# Reshaping a helical minibinder against a DUF4286 protein

Let us begin with a methionine. It sat in a helix of our target, a DUF4286 family protein from Actinomycetes, and side chains from two helices of a 92-residue minibinder gathered around it. All the structures and binding outcomes here were estimated by computation, and none was measured.

The target sequence: MTKRRYEILLPAEFNDGRLVMDACPMCVPESLKEVSDTFGAFTFRPDAAVGNWTADGRRYQDRLFALIVDVDDTAEHRAWIAHFKAHLLQRFEQLEIYVTSYPIDVH

The starting binder: MKLTQVDLIQLLFLYQRVVLSYKRAKGIKIEDKNKFYDEAQKGYDDILDEAESDEDILKLLKEKVDELKKELGENKGKEAFDDIDNYIKELQ

The two are predicted to dock like this:
């Protein structure tokens, strides 16, 4: 069965600037536990990215955590990821969370 | 005793919160949040690199937390320190 890698970028800050590790120290660990309980494995990178962009003449620098999950590419798993994304949007108080995926070969 | 990957990441976040509480209590301003995260992460990674076992991770982490608590000399940041102390106890 073909495997698919999901890459999920989680913000280190809420939209109002509060640090996630301070205001919600359980937000990331609980998200990882959901993945672990369902699939048994994940990769987490607490220093995966620093985004820079400009809006309204202001510069923003965001830190992103990376959560990587490799699972069998099934309709059930795709549905699970969609529901998980909905949980993450609420938990991290975001309008958008970047989730990408692609097929992989595991040797 | 064996620490899961989730346990280690939860310890990381609890430790980062302790470091933040310590800096706030010392009046140290955090102007660059990414630099803060990087420095706290490195402090945690150094503990993991020094440790010889999962039990040693908890021992070294507890020692670091106690050092920071002692330097404050009062009950500042109690919640952050209590939370990591309690979690370490639960893992043992």

That methionine was the target's Met21, surrounded by the binder's Phe13, Gln16 and Leu20 from helix 1, and Phe36 and Tyr37 from helix 2. Helix 1 also ran along a hydrophobic stretch of the target, including Leu32, Phe42 and Phe44, while helix 2 met the charged Glu13 and Arg63. Each candidate was made by changing the best design so far and was judged against it.

## Q5K and R17N

The first candidate combined Q5K and R17N, and it was predicted to bind far more weakly. Lys5 kept the hydrogen bond that glutamine had made to the backbone of the target's Phe42. The short Asn17, however, gave up arginine's contact with target Pro25, and the binder's Phe13 and Gln16 lost hold of Met21. Helix 1 seems to have loosened, though we cannot separate the two changes.

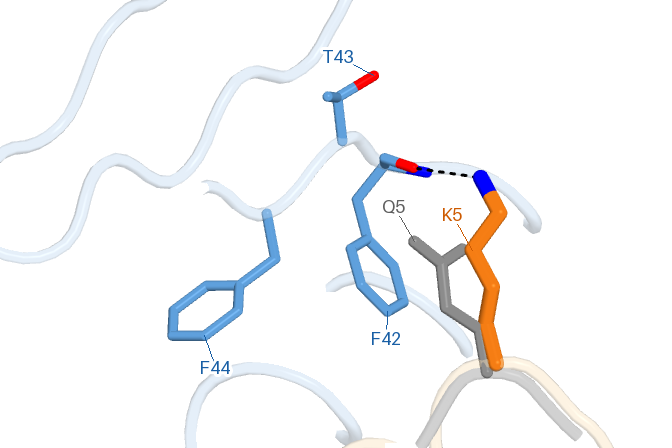
Q5K beside target Phe42, Thr43 and Phe44, with the old side chain gray, the new one orange and target residues blue. Here and below, any dashes link polar atoms that lie close in one sampled model; some don't hold up in repeat predictions, and the text doesn't count them.

## E63D

E63D left predicted binding about where it was. This position lay in the binder's helix 3, where neither glutamate nor the shorter aspartate made lasting contact with the target. Glu63 stayed.

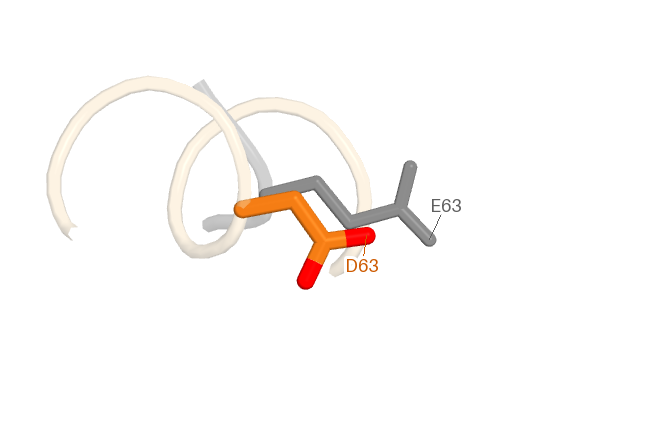
E63D, with no target residue near enough to draw.

## N34R

The calculation strongly disfavored N34R. On helix 2, Asn34 had rested against the target's Val50, and with arginine there the binder could not be placed reliably. Perhaps a long, positive side chain fitted poorly so near the target's own Arg63.

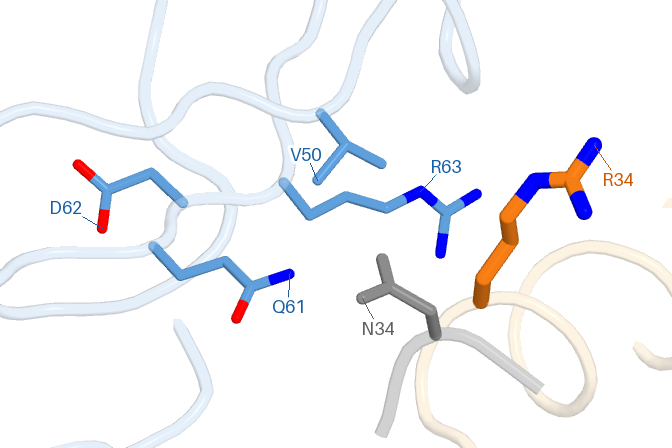
N34R with target Val50, Gln61, Asp62 and Arg63.

## L20I and Y37F

With L20I and Y37F, the candidate was expected to be a much weaker binder. Ile20 still touched the target's Met21 and Asp22, and added Leu19. Phe37, lacking tyrosine's hydroxyl, lost the hydrogen bond to the backbone of target Ala12, and its contact with Phe65 went too. The binder's Phe36 also came away from Met21. It is tempting to blame the hydroxyl, but the altered branching at position 20 could matter as much.

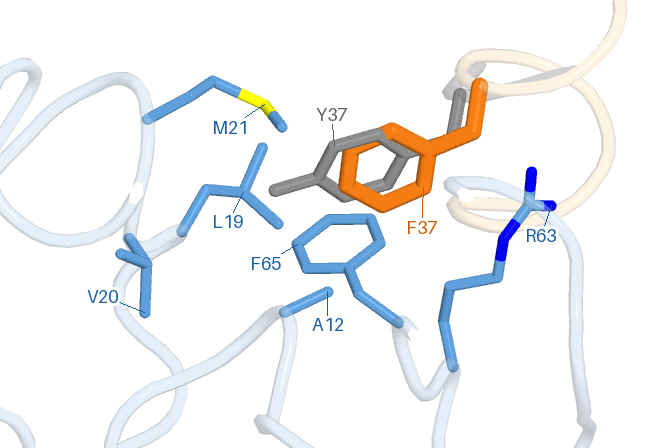
Y37F among target Ala12, Leu19, Met21, Arg63 and Phe65.

## G77A

G77A made no appreciable difference to the score. It added a methyl group to a binder loop that had no stable contact with the target before or after, and it was not kept.

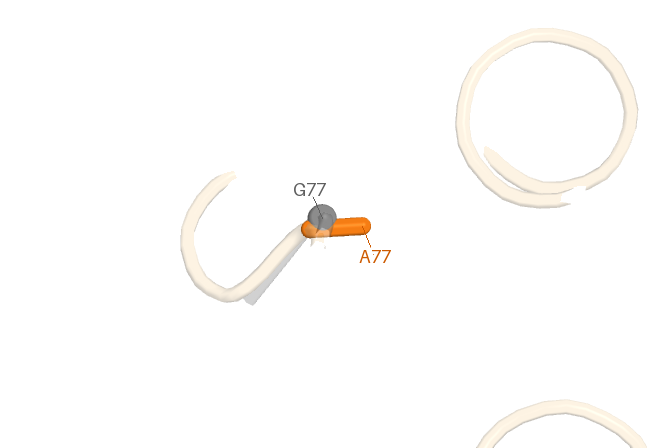
G77A, with no target residue within drawing range.

## Q16R and R17I

Together, Q16R and R17I were far inferior by the score. Gln16 had lain against the target's Met21, and Arg17 against Pro25. The changes moved a positive charge toward the methionine and put a short, branched residue next door. Either may have spoiled the fit, but no trustworthy model of the complex emerged to tell us.

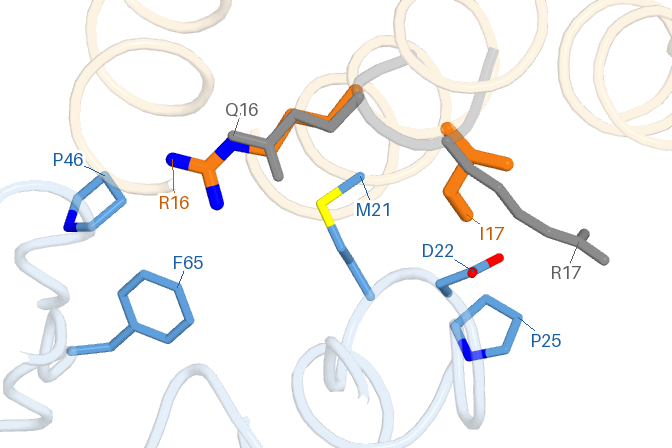
Q16R and R17I near target Met21, Asp22, Pro25, Pro46 and Phe65.

## F13S

F13S was predicted to bind far worse. Consider where that ring had been: among the target's Met21, Val28, Phe44 and Phe65, all hydrophobic. Serine traded those contacts for a hydrogen bond to the backbone of target Pro25. We can infer that a small polar group was poor compensation for a filled hydrophobic pocket.

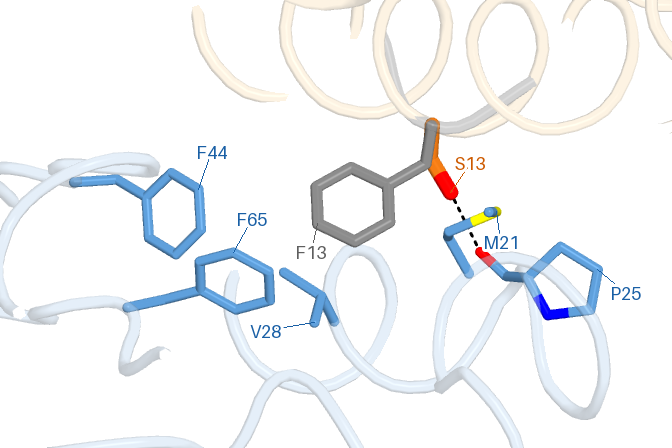
F13S amid target Met21, Pro25, Val28, Phe44 and Phe65.

## D7E and D45E

Next came D7E and D45E, and this candidate was predicted to bind more tightly. Each change lengthened an acidic side chain by one carbon. Glu7, on helix 1, still found no steady partner, while Glu45, on helix 2, came near the target's like-charged Asp47, so their own contacts do not explain the result.

Elsewhere, the binder's Gln41 gained hydrogen bonds to target Asp47 and Arg63, and its Arg17 settled against Asp22. The benefit may therefore have been indirect, and neither change can claim it alone. Both were carried forward in the new best design so far.

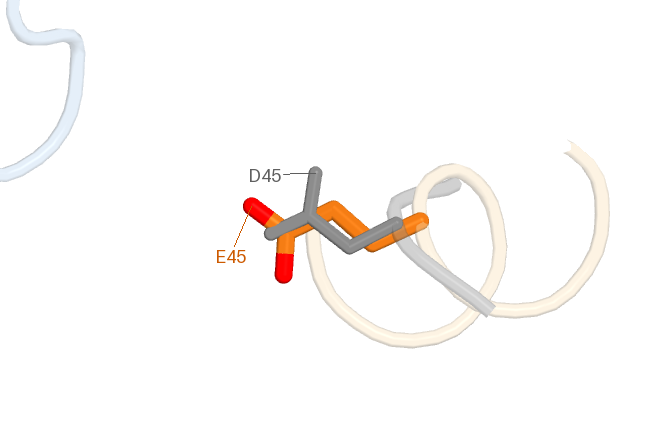
D45E, with no target residue close enough to be shown.

## E63D on the new background

Tried again, E63D was neither favored nor disfavored. The helix 3 position still had no regular partner on the target, and the change was set aside.

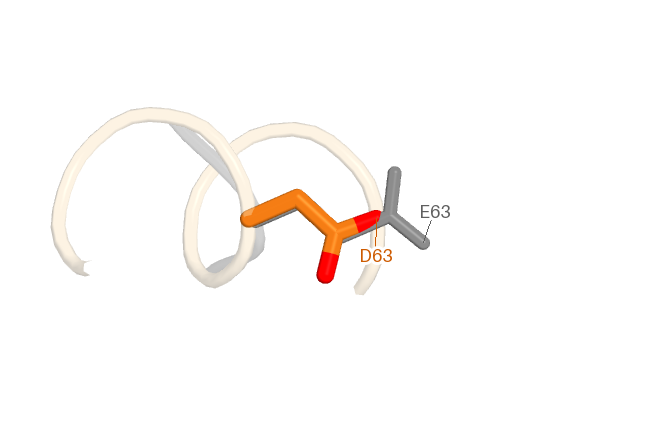
E63D in close-up, without any target residue near enough to include.

## V6E and F13D

The candidate carrying V6E and F13D was heavily disfavored by the calculation. Val6 had nestled against the target's Leu32, Lys33 and Phe42, and Phe13 had filled the pocket beside Met21. With both made acidic, the prediction found no dependable binding arrangement. The likely reason is the cost of taking charged groups out of water and pressing them against nonpolar surface.

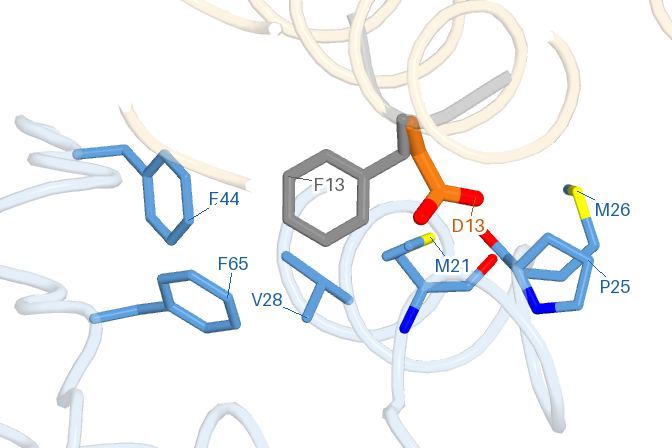
F13D, laid onto the earlier design's pose, among target Met21, Val28, Phe44 and Phe65.

## V6Y

V6Y was expected to give a weaker binder. Tyrosine kept contact with the target's Lys33 and reached Pro29, but it left Leu32 and Phe42. Farther along helix 1, Gln16 lost target Met21. Apparently the compact valine suited this spot better than a large ring did.

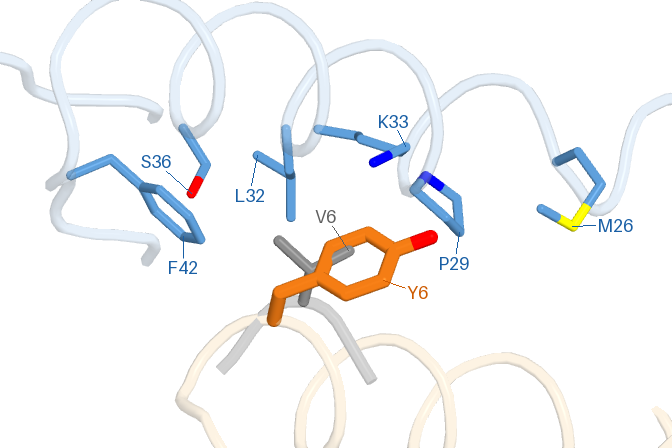
V6Y beside target Pro29, Leu32, Lys33 and Phe42.

## L20M

For L20M, predicted binding was much weaker. Leucine had covered the target's Met21 and Asp22, whereas methionine merely grazed Leu19, and the binder's Phe13 lost Met21 as well. Both side chains are hydrophobic, so shape probably made the difference.

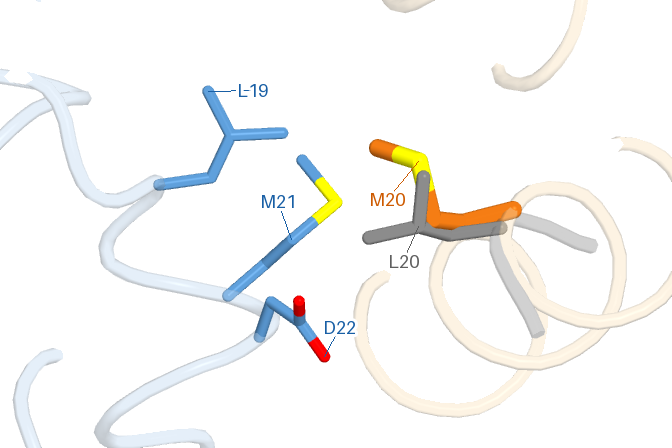
L20M with target Leu19, Met21 and Asp22.

## L14K and N34R

Pairing L14K with N34R gave a candidate far inferior by the score. Leu14 had only brushed the target's Pro25, while Asn34 by now formed a hydrogen bond with target Arg63. The new complex could not be modelled with confidence. N34R alone had had the same effect earlier, so we learn little about Lys14.

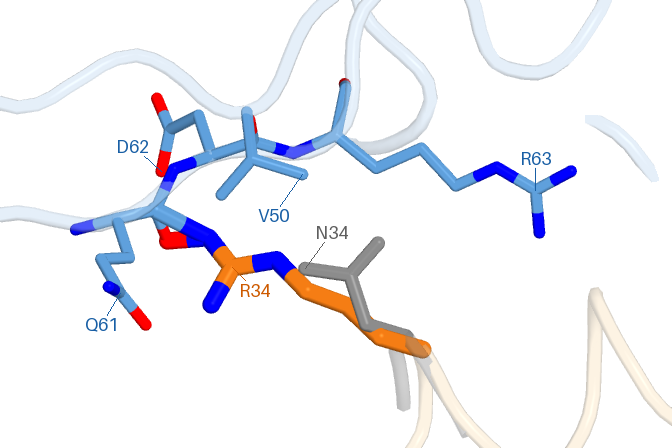
N34R near target Val50, Gln61, Asp62 and Arg63.

## Q10G

Q10G was predicted to bind better. Gln10 had leaned on the target's Met26 and Pro29, and glycine scarcely reached Pro29. Why would removing a side chain help, especially when glycine tends to destabilize helices? The neighbors offer a clue: the binder's Phe13 gained contact with target Pro25 and Pro29, and Leu14 closed onto Pro25. Removing bulk plausibly let helix 1 sit closer. The binder's Glu45 also no longer lay near Asp47. Gly10 joined Glu7 and Glu45 in the best design so far.

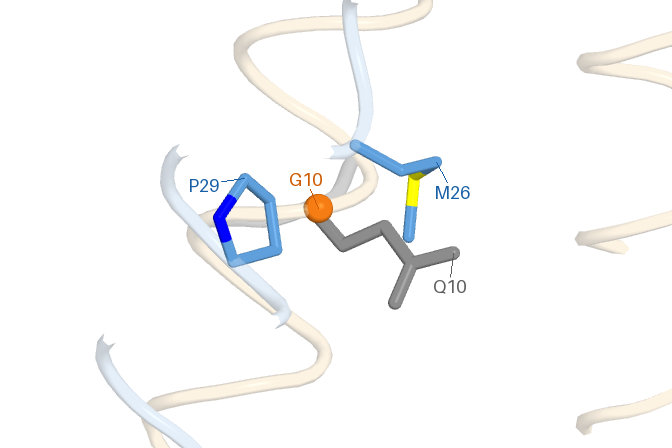
Q10G opposite target Met26 and Pro29.

## L14Y and Y37E

L14Y with Y37E came out about even by the score. Tyr14 touched the target's Pro25 and Met26, as leucine had. Glu37 surrendered tyrosine's hydrogen bonds to the backbone of target Ala12 and Met21, along with much of its packing, but formed a salt bridge with Arg63. That charge pairing may have offset the losses, although Tyr14 could also have contributed. Neither change was kept.

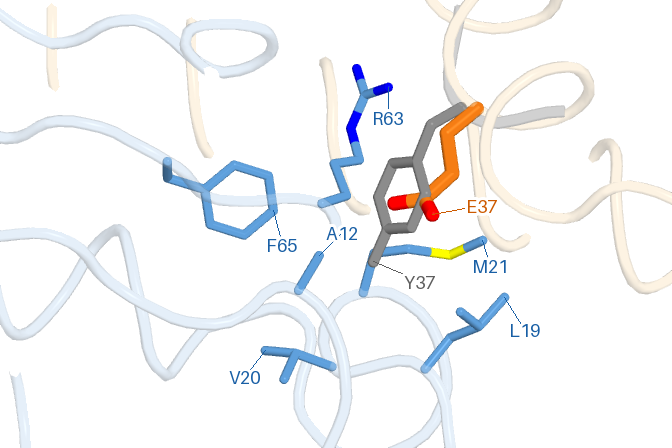
Y37E among target Ala12, Met21, Arg63 and Phe65.

## E7D and G10Q

E7D and G10Q restored two starting residues, and the candidate was predicted to bind far more weakly. Position 7 remained without a steady contact. Gln10 returned to the target's Met26 and Pro29, while the binder's Phe13 and Leu14 both lost Pro25. This fits the idea that glutamine propped the helix away, though E7D may share the responsibility.

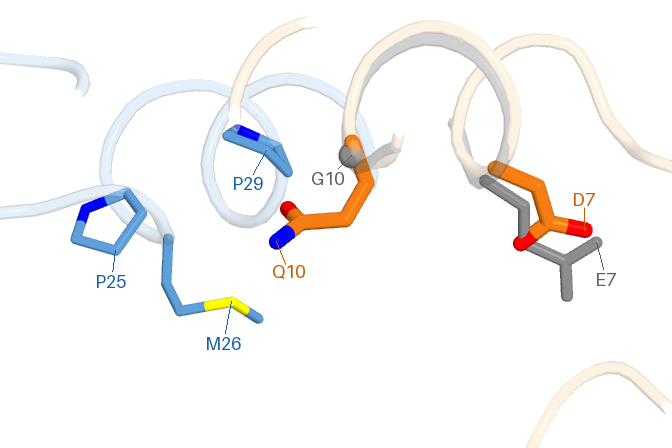
G10Q and E7D with target Pro25, Met26 and Pro29.

## I9V

With I9V, expected binding was essentially unchanged. Valine, one carbon smaller, held on to the target's Leu32 and Phe44 but no longer reached Phe42. This helix 1 position seemed to tolerate a small hydrophobic trim, but Ile9 stayed.

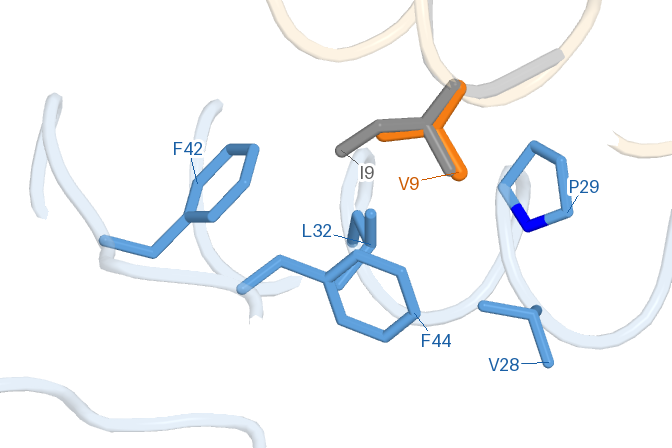
I9V beside target Leu32, Phe42 and Phe44.

## L14P

The calculation disfavored L14P. Leucine had lain across the target's Pro25 and Met26, and proline kept only a glancing touch on Pro25. Proline also cannot donate the backbone hydrogen bond that a helix relies on. A distorted helix 1 might explain why, over on helix 2, Lys33 and Tyr37 lost hydrogen bonds to the backbone of target Gly17 and Met21, respectively.

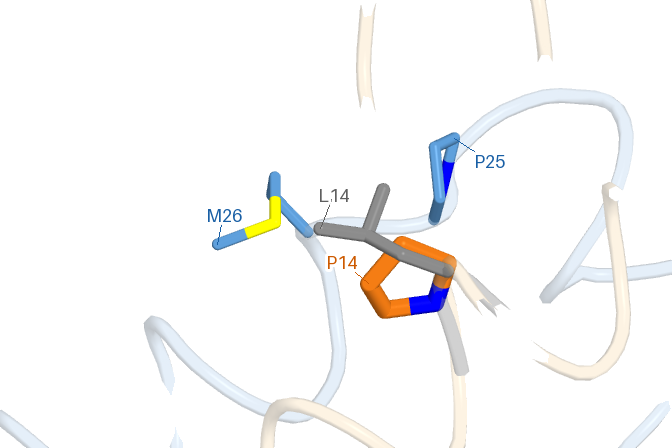
L14P next to target Pro25 and Met26.

## G10K

G10K was predicted to bind worse. Like glutamine, lysine made contact with the target's Met26 and Pro29, and again the binder's Phe13 and Leu14 came off Pro25. Here the change stood alone, supporting the inference that a long side chain at position 10 gained its contacts at its neighbors' expense.

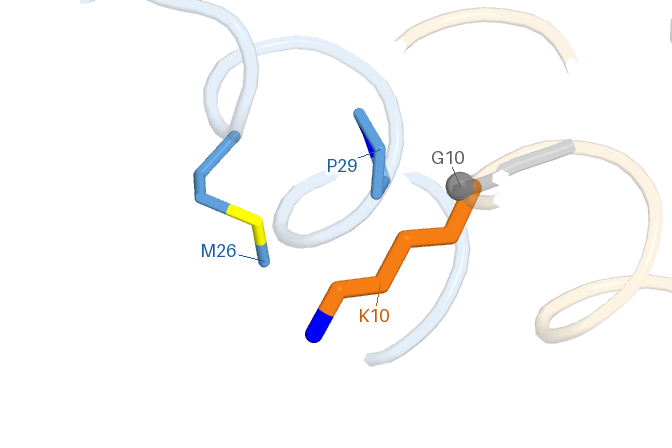
G10K facing target Met26 and Pro29.

## The final design: D7E, Q10G and D45E

The best design overall carried D7E, Q10G and D45E. It was predicted to bind far better than the starting binder, and its interface was modelled with confidence.

Its sequence: MKLTQVELIGLLFLYQRVVLSYKRAKGIKIEDKNKFYDEAQKGYEDILDEAESDEDILKLLKEKVDELKKELGENKGKEAFDDIDNYIKELQ

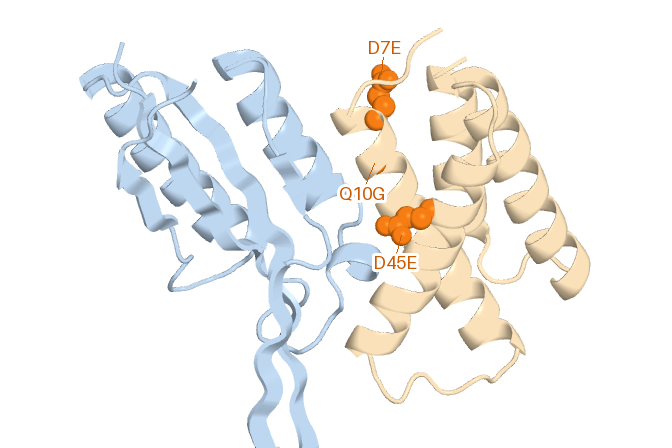
The whole final complex, with the target pale blue, the binder pale orange and side chains that differ from the start as orange spheres.

## What this target wants from a binder

So what should we take home? The predictions favored well-fitted hydrophobic side chains around the target's Met21: an aromatic ring at binder position 13 and leucine at 20. Against target Leu32, they favored compact valine at 6 and accepted isoleucine or valine at 9. At 10 they preferred glycine to long side chains, apparently so that Phe13 and Leu14 could reach target Pro25.

On helix 2, the favored design met the target's Arg63 with Asn34, Asp38 and Gln41, and its Glu13 with binder Lys33. Tyr37 supplied packing and backbone hydrogen bonds, although glutamate was tolerated there alongside L14Y. Glutamates at 7 and 45 were favored as a pair, for reasons that remained unclear.

The calculations argued against a small polar residue at 13, tyrosine at 6, methionine at 20, proline at 14 and arginine at 34. They also suggest a habit worth keeping: judge a side chain by what its neighbors can touch, as well as by its own contacts.